User: What chemical problem does this site on a gammaproteobacterial DUF5629 domain-containing protein pose for a nanobody?

Target: MSSETPLLIDELETADMLIIDDLHAWQFALNEALLDDADAAAEANQPFASEDILLTIDLVDGRTRRQWQFSYNQIMEAQRQPDGESWLLEGPHRLRCLSAIGGEDEDE

Starting nanobody: QLQLVESGGGLVQPGGSLRLSCEASGFVFAIDLTGWYRQAPGKQRELVAFIRRGGGTYYADSVKGRFTISRDNAKNTVYLQMNSLRPEDTAIYYCAARAIILGRIYPYWGKGTPVTVSS

Predicted complex (target, then binder):
Amino acid sequence: MSSETPLLIDELETADMLIIDDLHAWQFALNEALLDDADAAAEANQPFASEDILLTIDLVDGRTRRQWQFSYNQIMEAQRQPDGESWLLEGPHRLRCLSAIGGEDEDE
Amino acid sequence: QLQLVESGGGLVQPGGSLRLSCEASGFVFAIDLTGWYRQAPGKQRELVAFIRRGGGTYYADSVKGRFTISRDNAKNTVYLQMNSLRPEDTAIYYCAARAIILGRIYPYWGKGTPVTVSS
């Protein structure tokens, strides 16, 4: 039953914006080669784990540049929080993924 | 080189409506996402809604069903129609845009327009 619940990695692949520790992060990147490796292992019904960085989040706050990096394992170990929207990662860090949904009035 | 100008804020009674406008000028073709944030006194800035260039939208739970974000590409303007306003909607509302230039993401912010909902 719960094996079909959303995973953070799935939310990250479709996110338009991230909120990390209540900060809006406009800039983030996923390691697509690492995602391809994980997908290949899943197709082969093999376990996959990695300490390679999967997610990098960048934020410029005035003169200060902040960066967060999370490995594949850290992302897979994230705990979905009771609010049903946020995730707790090692650190600790709180992360939310925001995604646009279709349905517009006059967009073009 | 990219500027955002908000308008439409003001004082309104609970249950009332306001329409905010955010007009972009400059490198407007680089914008892939435009949104509205708000900040009430003593609170952190929070996302209200955003709209993609392709038309997808996102709304915070606190405003779903009451606020509508829309865009007029011919005017490079994004609107926030705010209906059924409540005192807790009182805040300074900021327009923000995300631009992608040569594969890099750059945020731009307007100066904000105050909205007060009070009886």

Model: The site mixes aromatic and aliphatic side chains with acidic ones, across strands and loops. A binder must cover the greasy parts without stranding charges or backbone polar groups. All structures here are modelled, and the outcomes are predictions drawn from them. Numbering is sequential along each chain, not an antibody scheme.

User: What does I to L at position 101 of the binder do?

Model: This CDR3 isoleucine has no steady target contact. The substitution is predicted to be neutral. Leucine finds no partner either, which probably explains why.

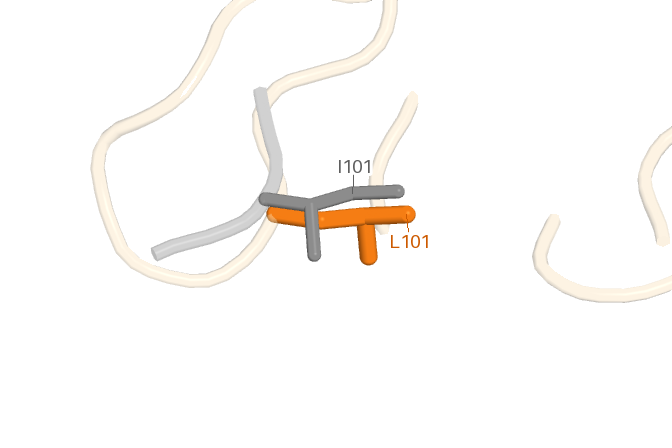
I to L at position 101, old binder overlaid on the new pose, with the old side chain gray, the new orange, and target residues, blue elsewhere, too distant to draw. These views use one predicted model apiece and draw its polar contacts as dashes; the text follows the consensus of the predictions, so the two can differ.

User: And F to H at position 50?

Model: F50, in CDR2, rests against target D16, M17, L98 and A100. The variant ranks far worse and cannot be placed confidently. A smaller, polar ring probably suits this largely hydrophobic patch poorly.

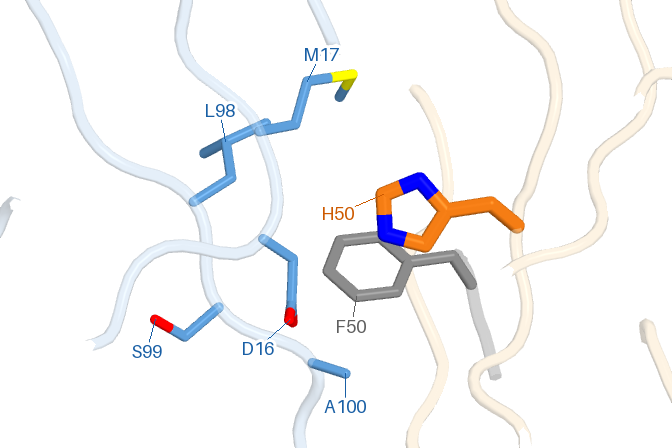
F to H at position 50, with target D16, M17, L98 and A100.

User: What about G to I at position 56?

Model: G56, in CDR2, grazes target A100, I101 and G102. The variant is expected to be a far weaker binder, with no reliable pose. There may be no room for a side chain beside this loop.

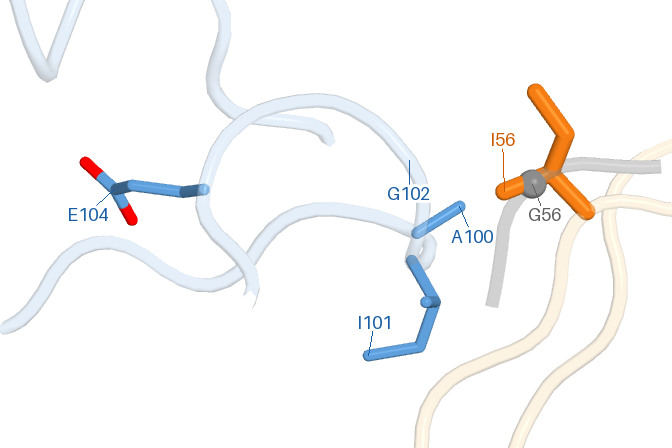
G to I at position 56, with target A100, I101, G102 and E104.

User: How does Y to S at position 58 fare?

Model: Y58, in CDR2, covers target L98. The variant ranks worse. Serine only brushes target S99 and A100. Hydrogen bonds appear from binder L47's backbone to target H24 and from binder R98 to target W26's backbone, but apparently cannot replace the ring's packing.

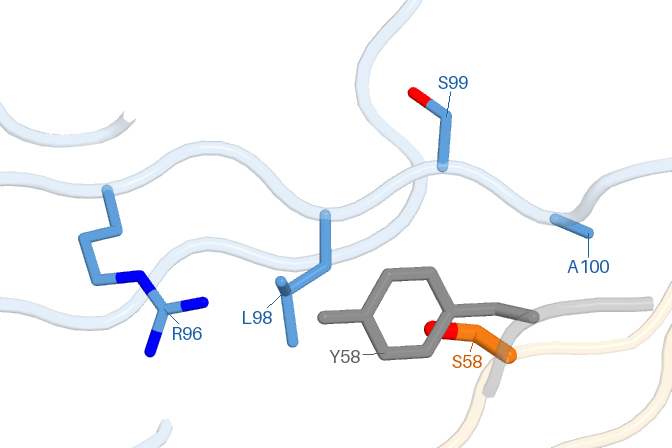
Y to S at position 58, with target R96, L98, S99 and A100.

User: And F to P at position 50?

Model: The phenylalanine spans target D16, M17, L98 and A100. This substitution is predicted to be strongly deleterious, and no dependable complex emerges. Like histidine, proline gives up a broad hydrophobic face, and it may also distort the strand.

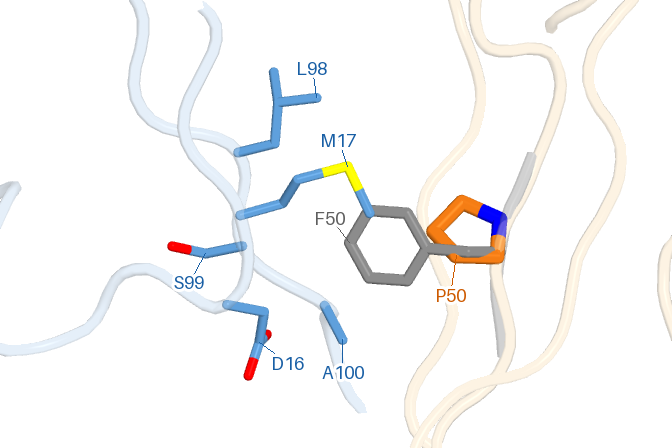
F to P at position 50, overlaid on the earlier pose, with target D16, M17, L98 and A100.

User: What happens with G to E at position 56?

Model: The glycine skims target A100 through G102. The variant ranks worse, and its placement is uncertain. Crowding is again plausible, or the binder's backbone may need glycine's flexibility.

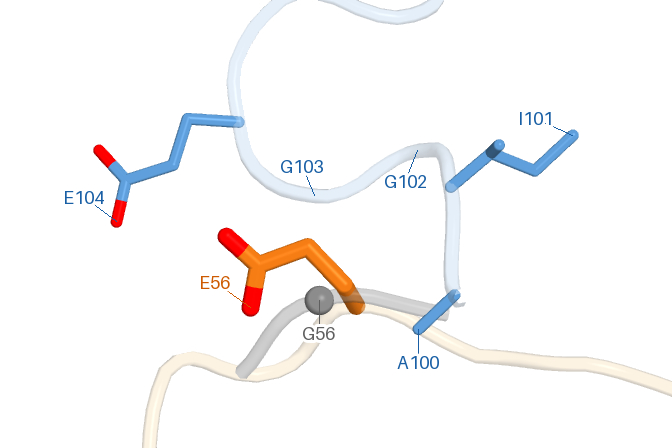
G to E at position 56, with target A100 through E104.

User: What about T to V at position 57?

Model: T57, in CDR2, shares a backbone-to-backbone hydrogen bond with target I101. The variant ranks about the same and is not kept. That bond persists, and binder R98 gains one to target W26's backbone. The threonine hydroxyl seems dispensable.

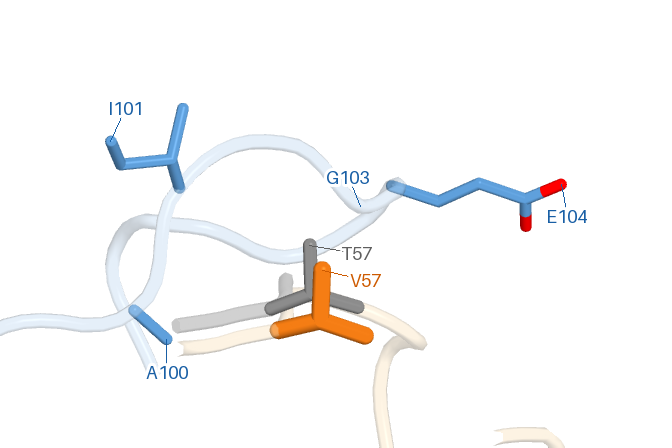
T to V at position 57, with target A100, I101, G103 and E104.

User: And G to L at position 56?

Model: The glycine lightly contacts target A100 through G102. This variant is predicted to bind far more weakly, without a trustworthy pose. Both greasy and charged replacements suffer, suggesting a constraint of space or backbone shape.

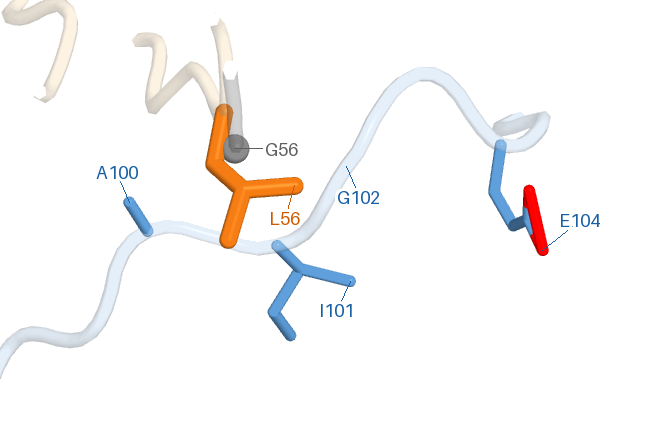
G to L at position 56, with target A100, I101, G102 and E104.

User: How about T to A at position 57?

Model: Threonine pairs with target I101 through the backbone. The substitution is predicted to be neutral and is set aside. Alanine preserves the pairing, presumably because it involves no side chain. Binder R98 adds a hydrogen bond to target W26's backbone, and binder I105's backbone adds one to target Q27.

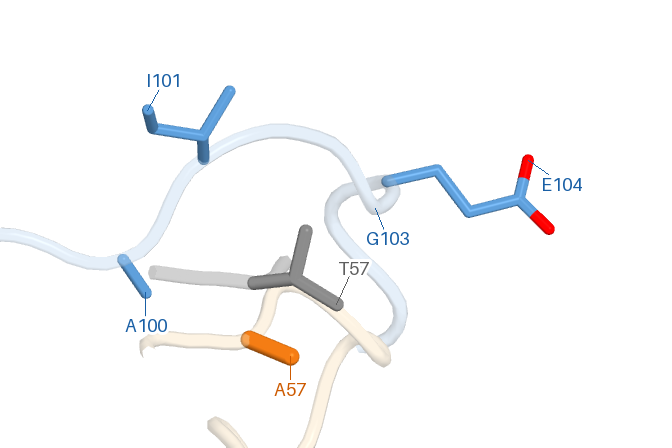
T to A at position 57, with target A100, I101, G103 and E104.

User: What does R to G at position 98 do?

Model: Binder R98, in CDR3, hydrogen-bonds to target D16's backbone and leans on target W26. The variant ranks about the same, so the starting sequence remains the working design. Glycine hardly reaches W26, and the contacts do not explain why the loss is tolerated.

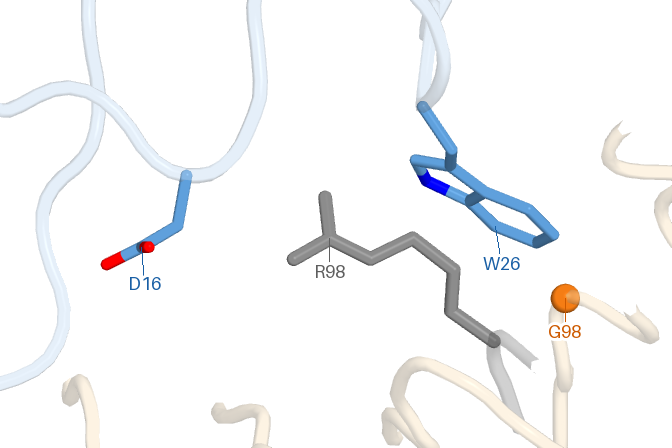
R to G at position 98, with target D16 and W26.

User: And P to I at position 107?

Model: P107, in CDR3, lies against target W26. The variant ranks better and becomes the working design. Isoleucine keeps that contact, while binder R52 and R98 gain hydrogen bonds to the backbones of target A100 and W26, respectively. A larger hydrophobic side chain on a freer backbone may seat the binder better.

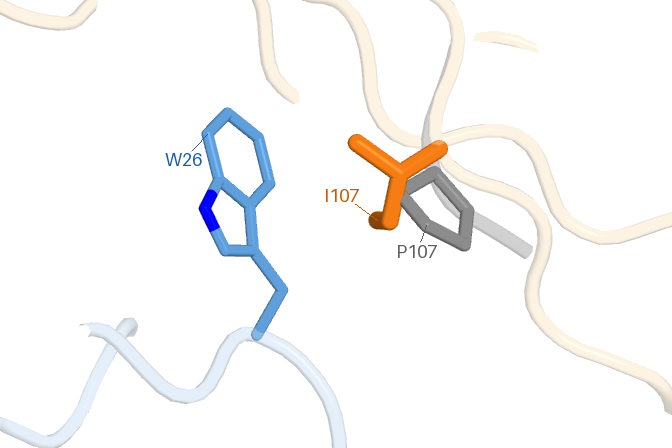
P to I at position 107, with target W26.

User: On that background, what about T to L at position 57?

Model: Threonine makes its backbone bond to target I101. The variant is expected to be a weaker binder. The bond survives, but binder R52 loses its packing against target A100. Leucine, longer than valine or alanine, may disturb its neighbours.

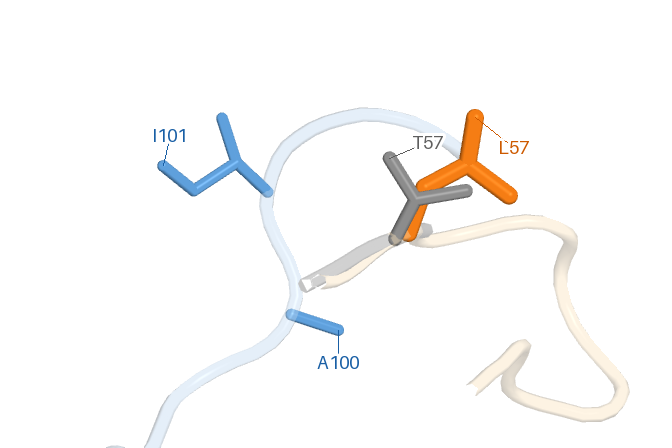
T to L at position 57, with target A100 and I101.

User: And R to H at position 98?

Model: The arginine now bonds to the backbones of target D16 and W26 while lying against the tryptophan. The variant ranks far worse, with no convincing pose. Histidine may bring bulk without reaching those backbone groups, a penalty glycine would escape.

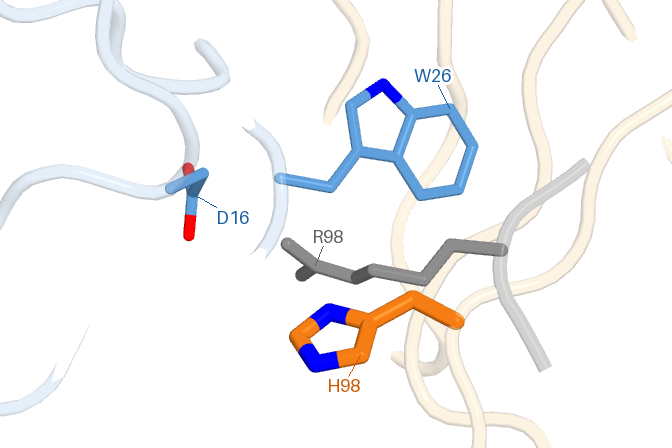
R to H at position 98, with target D16 and W26.

User: How does R to K at position 52 fare?

Model: R52, in CDR2, contacts target D16 and A100, with a salt bridge to the first and a hydrogen bond to the second's backbone. The substitution is predicted to be neutral, so arginine stays. Lysine touches both and loses the hydrogen bond, but forms salt bridges with target D16 and D105. Positive charge may be what matters.

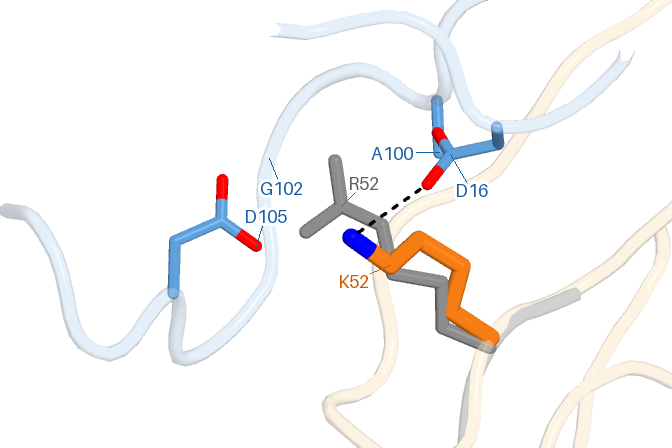
R to K at position 52, with target D16, A100, G102 and D105.

User: What about R to L at position 98?

Model: Arginine contacts target W26 and bonds to its backbone and that of D16. The variant is predicted to bind far more weakly, and its position on the target is unresolved. Leucine may shield those polar groups from water without bonding to them, whereas glycine could leave them solvated.

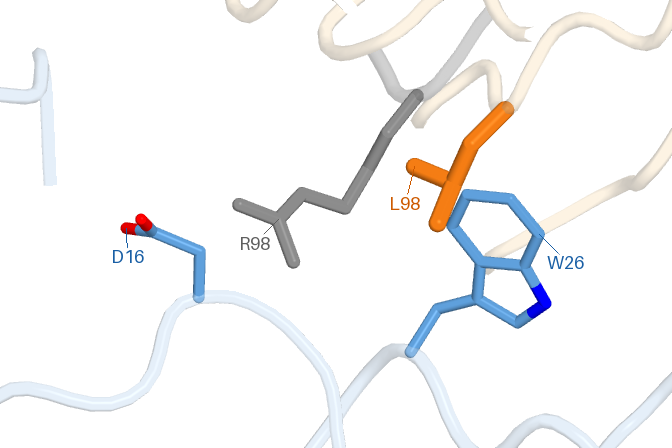
R to L at position 98, with target D16 and W26.

User: And G to N at position 54?

Model: G54, in CDR2, makes a backbone-to-backbone hydrogen bond with target E104. The substitution is predicted to be beneficial and joins the working design. Asparagine retains the bond and adds packing against target G103, probably fitting the loop more closely.

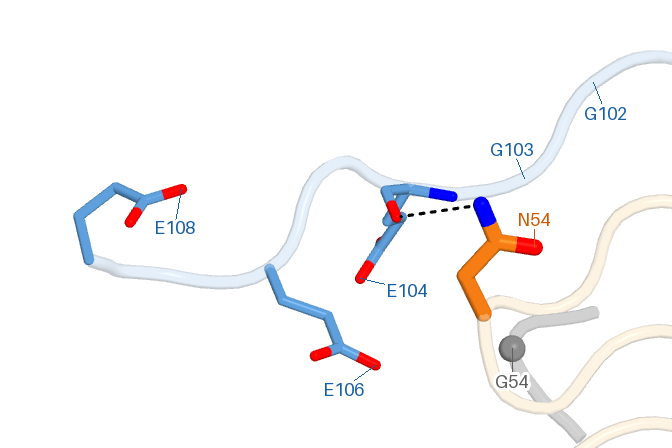
G to N at position 54, with target G102, G103, E104 and E106.

User: What about N to Q at position 54?

Model: Asparagine touches target G103 and pairs with E104's backbone. The variant ranks worse. Glutamine holds no lasting target contact, so its extra methylene may make it too long for this spot.

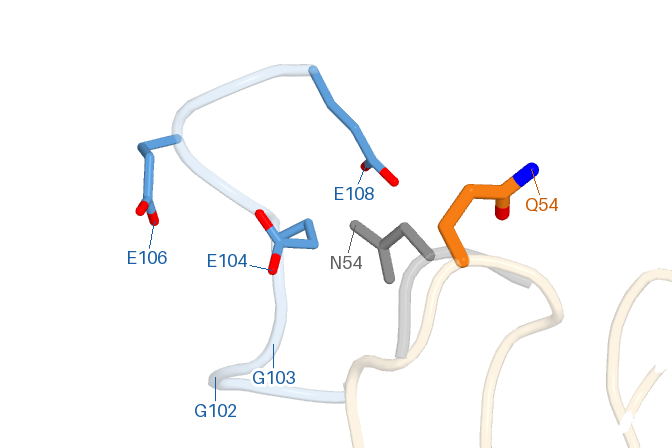
N to Q at position 54, with target G102, G103, E104 and E106.

User: And R to Q at position 98?

Model: Arginine links the backbones of target D16 and W26 and rests on the latter residue. The substitution is predicted to be deleterious. Glutamine keeps the packing but makes neither bond, and binder R52 loses its bond to target A100's backbone. Glutamine probably occupies the space without arginine's reach.

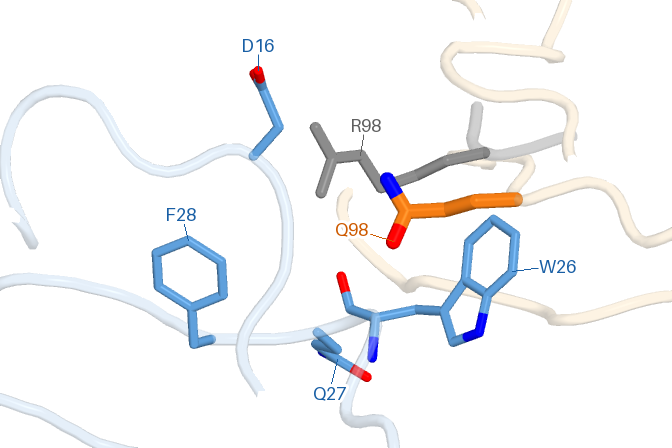
R to Q at position 98, with target D16, W26, Q27 and F28.

User: What does A to I at position 96 do?

Model: Binder A96, in CDR3, touches target W26. The variant ranks far better and becomes the working design. Isoleucine keeps the contact, and binder L47 and F50 now meet W26 too, giving up their packing on target H24 and M17, respectively. Binder Y37 gains a hydrogen bond to H24. The added bulk likely completes a hydrophobic pocket around the tryptophan.

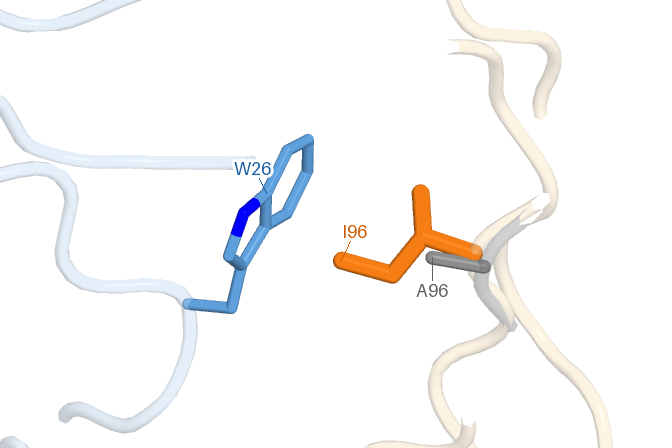
A to I at position 96, with target W26.

User: Which design is best overall, and what does this target want?

Model: The best combines G to N at position 54, A to I at position 96 and P to I at position 107. It ranks far better than the start, with a confidently predicted interface.

Final nanobody: QLQLVESGGGLVQPGGSLRLSCEASGFVFAIDLTGWYRQAPGKQRELVAFIRRNGGTYYADSVKGRFTISRDNAKNTVYLQMNSLRPEDTAIYYCIARAIILGRIYIYWGKGTPVTVSS

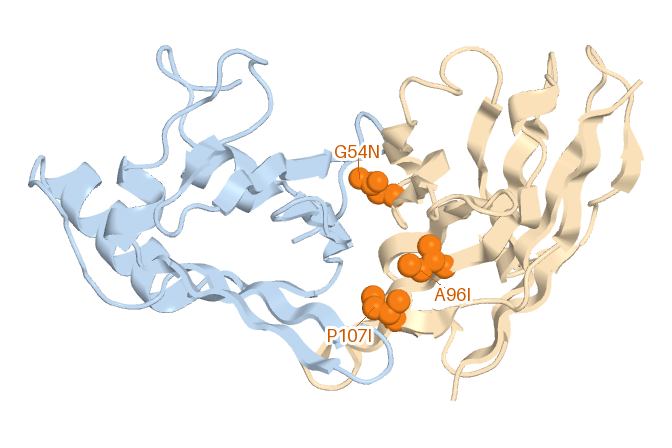
The final complex, with the target pale blue, the binder pale orange and side chains that differ from the start as orange spheres.

The predictions favor enclosing target W26 with branched hydrophobic side chains at binder positions 96 and 107, supported by L33 in CDR1 and framework Y37 and L47. They favor the binder's aromatic F50 and Y58 over target L98, and arginine or lysine at position 52 facing target D16. At binder position 98, arginine supplies hydrogen bonds to the target's backbone. Glycine is tolerated there in the starting design, but histidine, leucine and glutamine are disfavored in later ones.

Along the target loop from A100 to E106, the predictions favor backbone pairing with compact binder residues: asparagine at 54, glycine at 56, and threonine, valine or alanine at 57. They argue against longer side chains at those positions, and against giving up the hydrophobic rings at 50 and 58.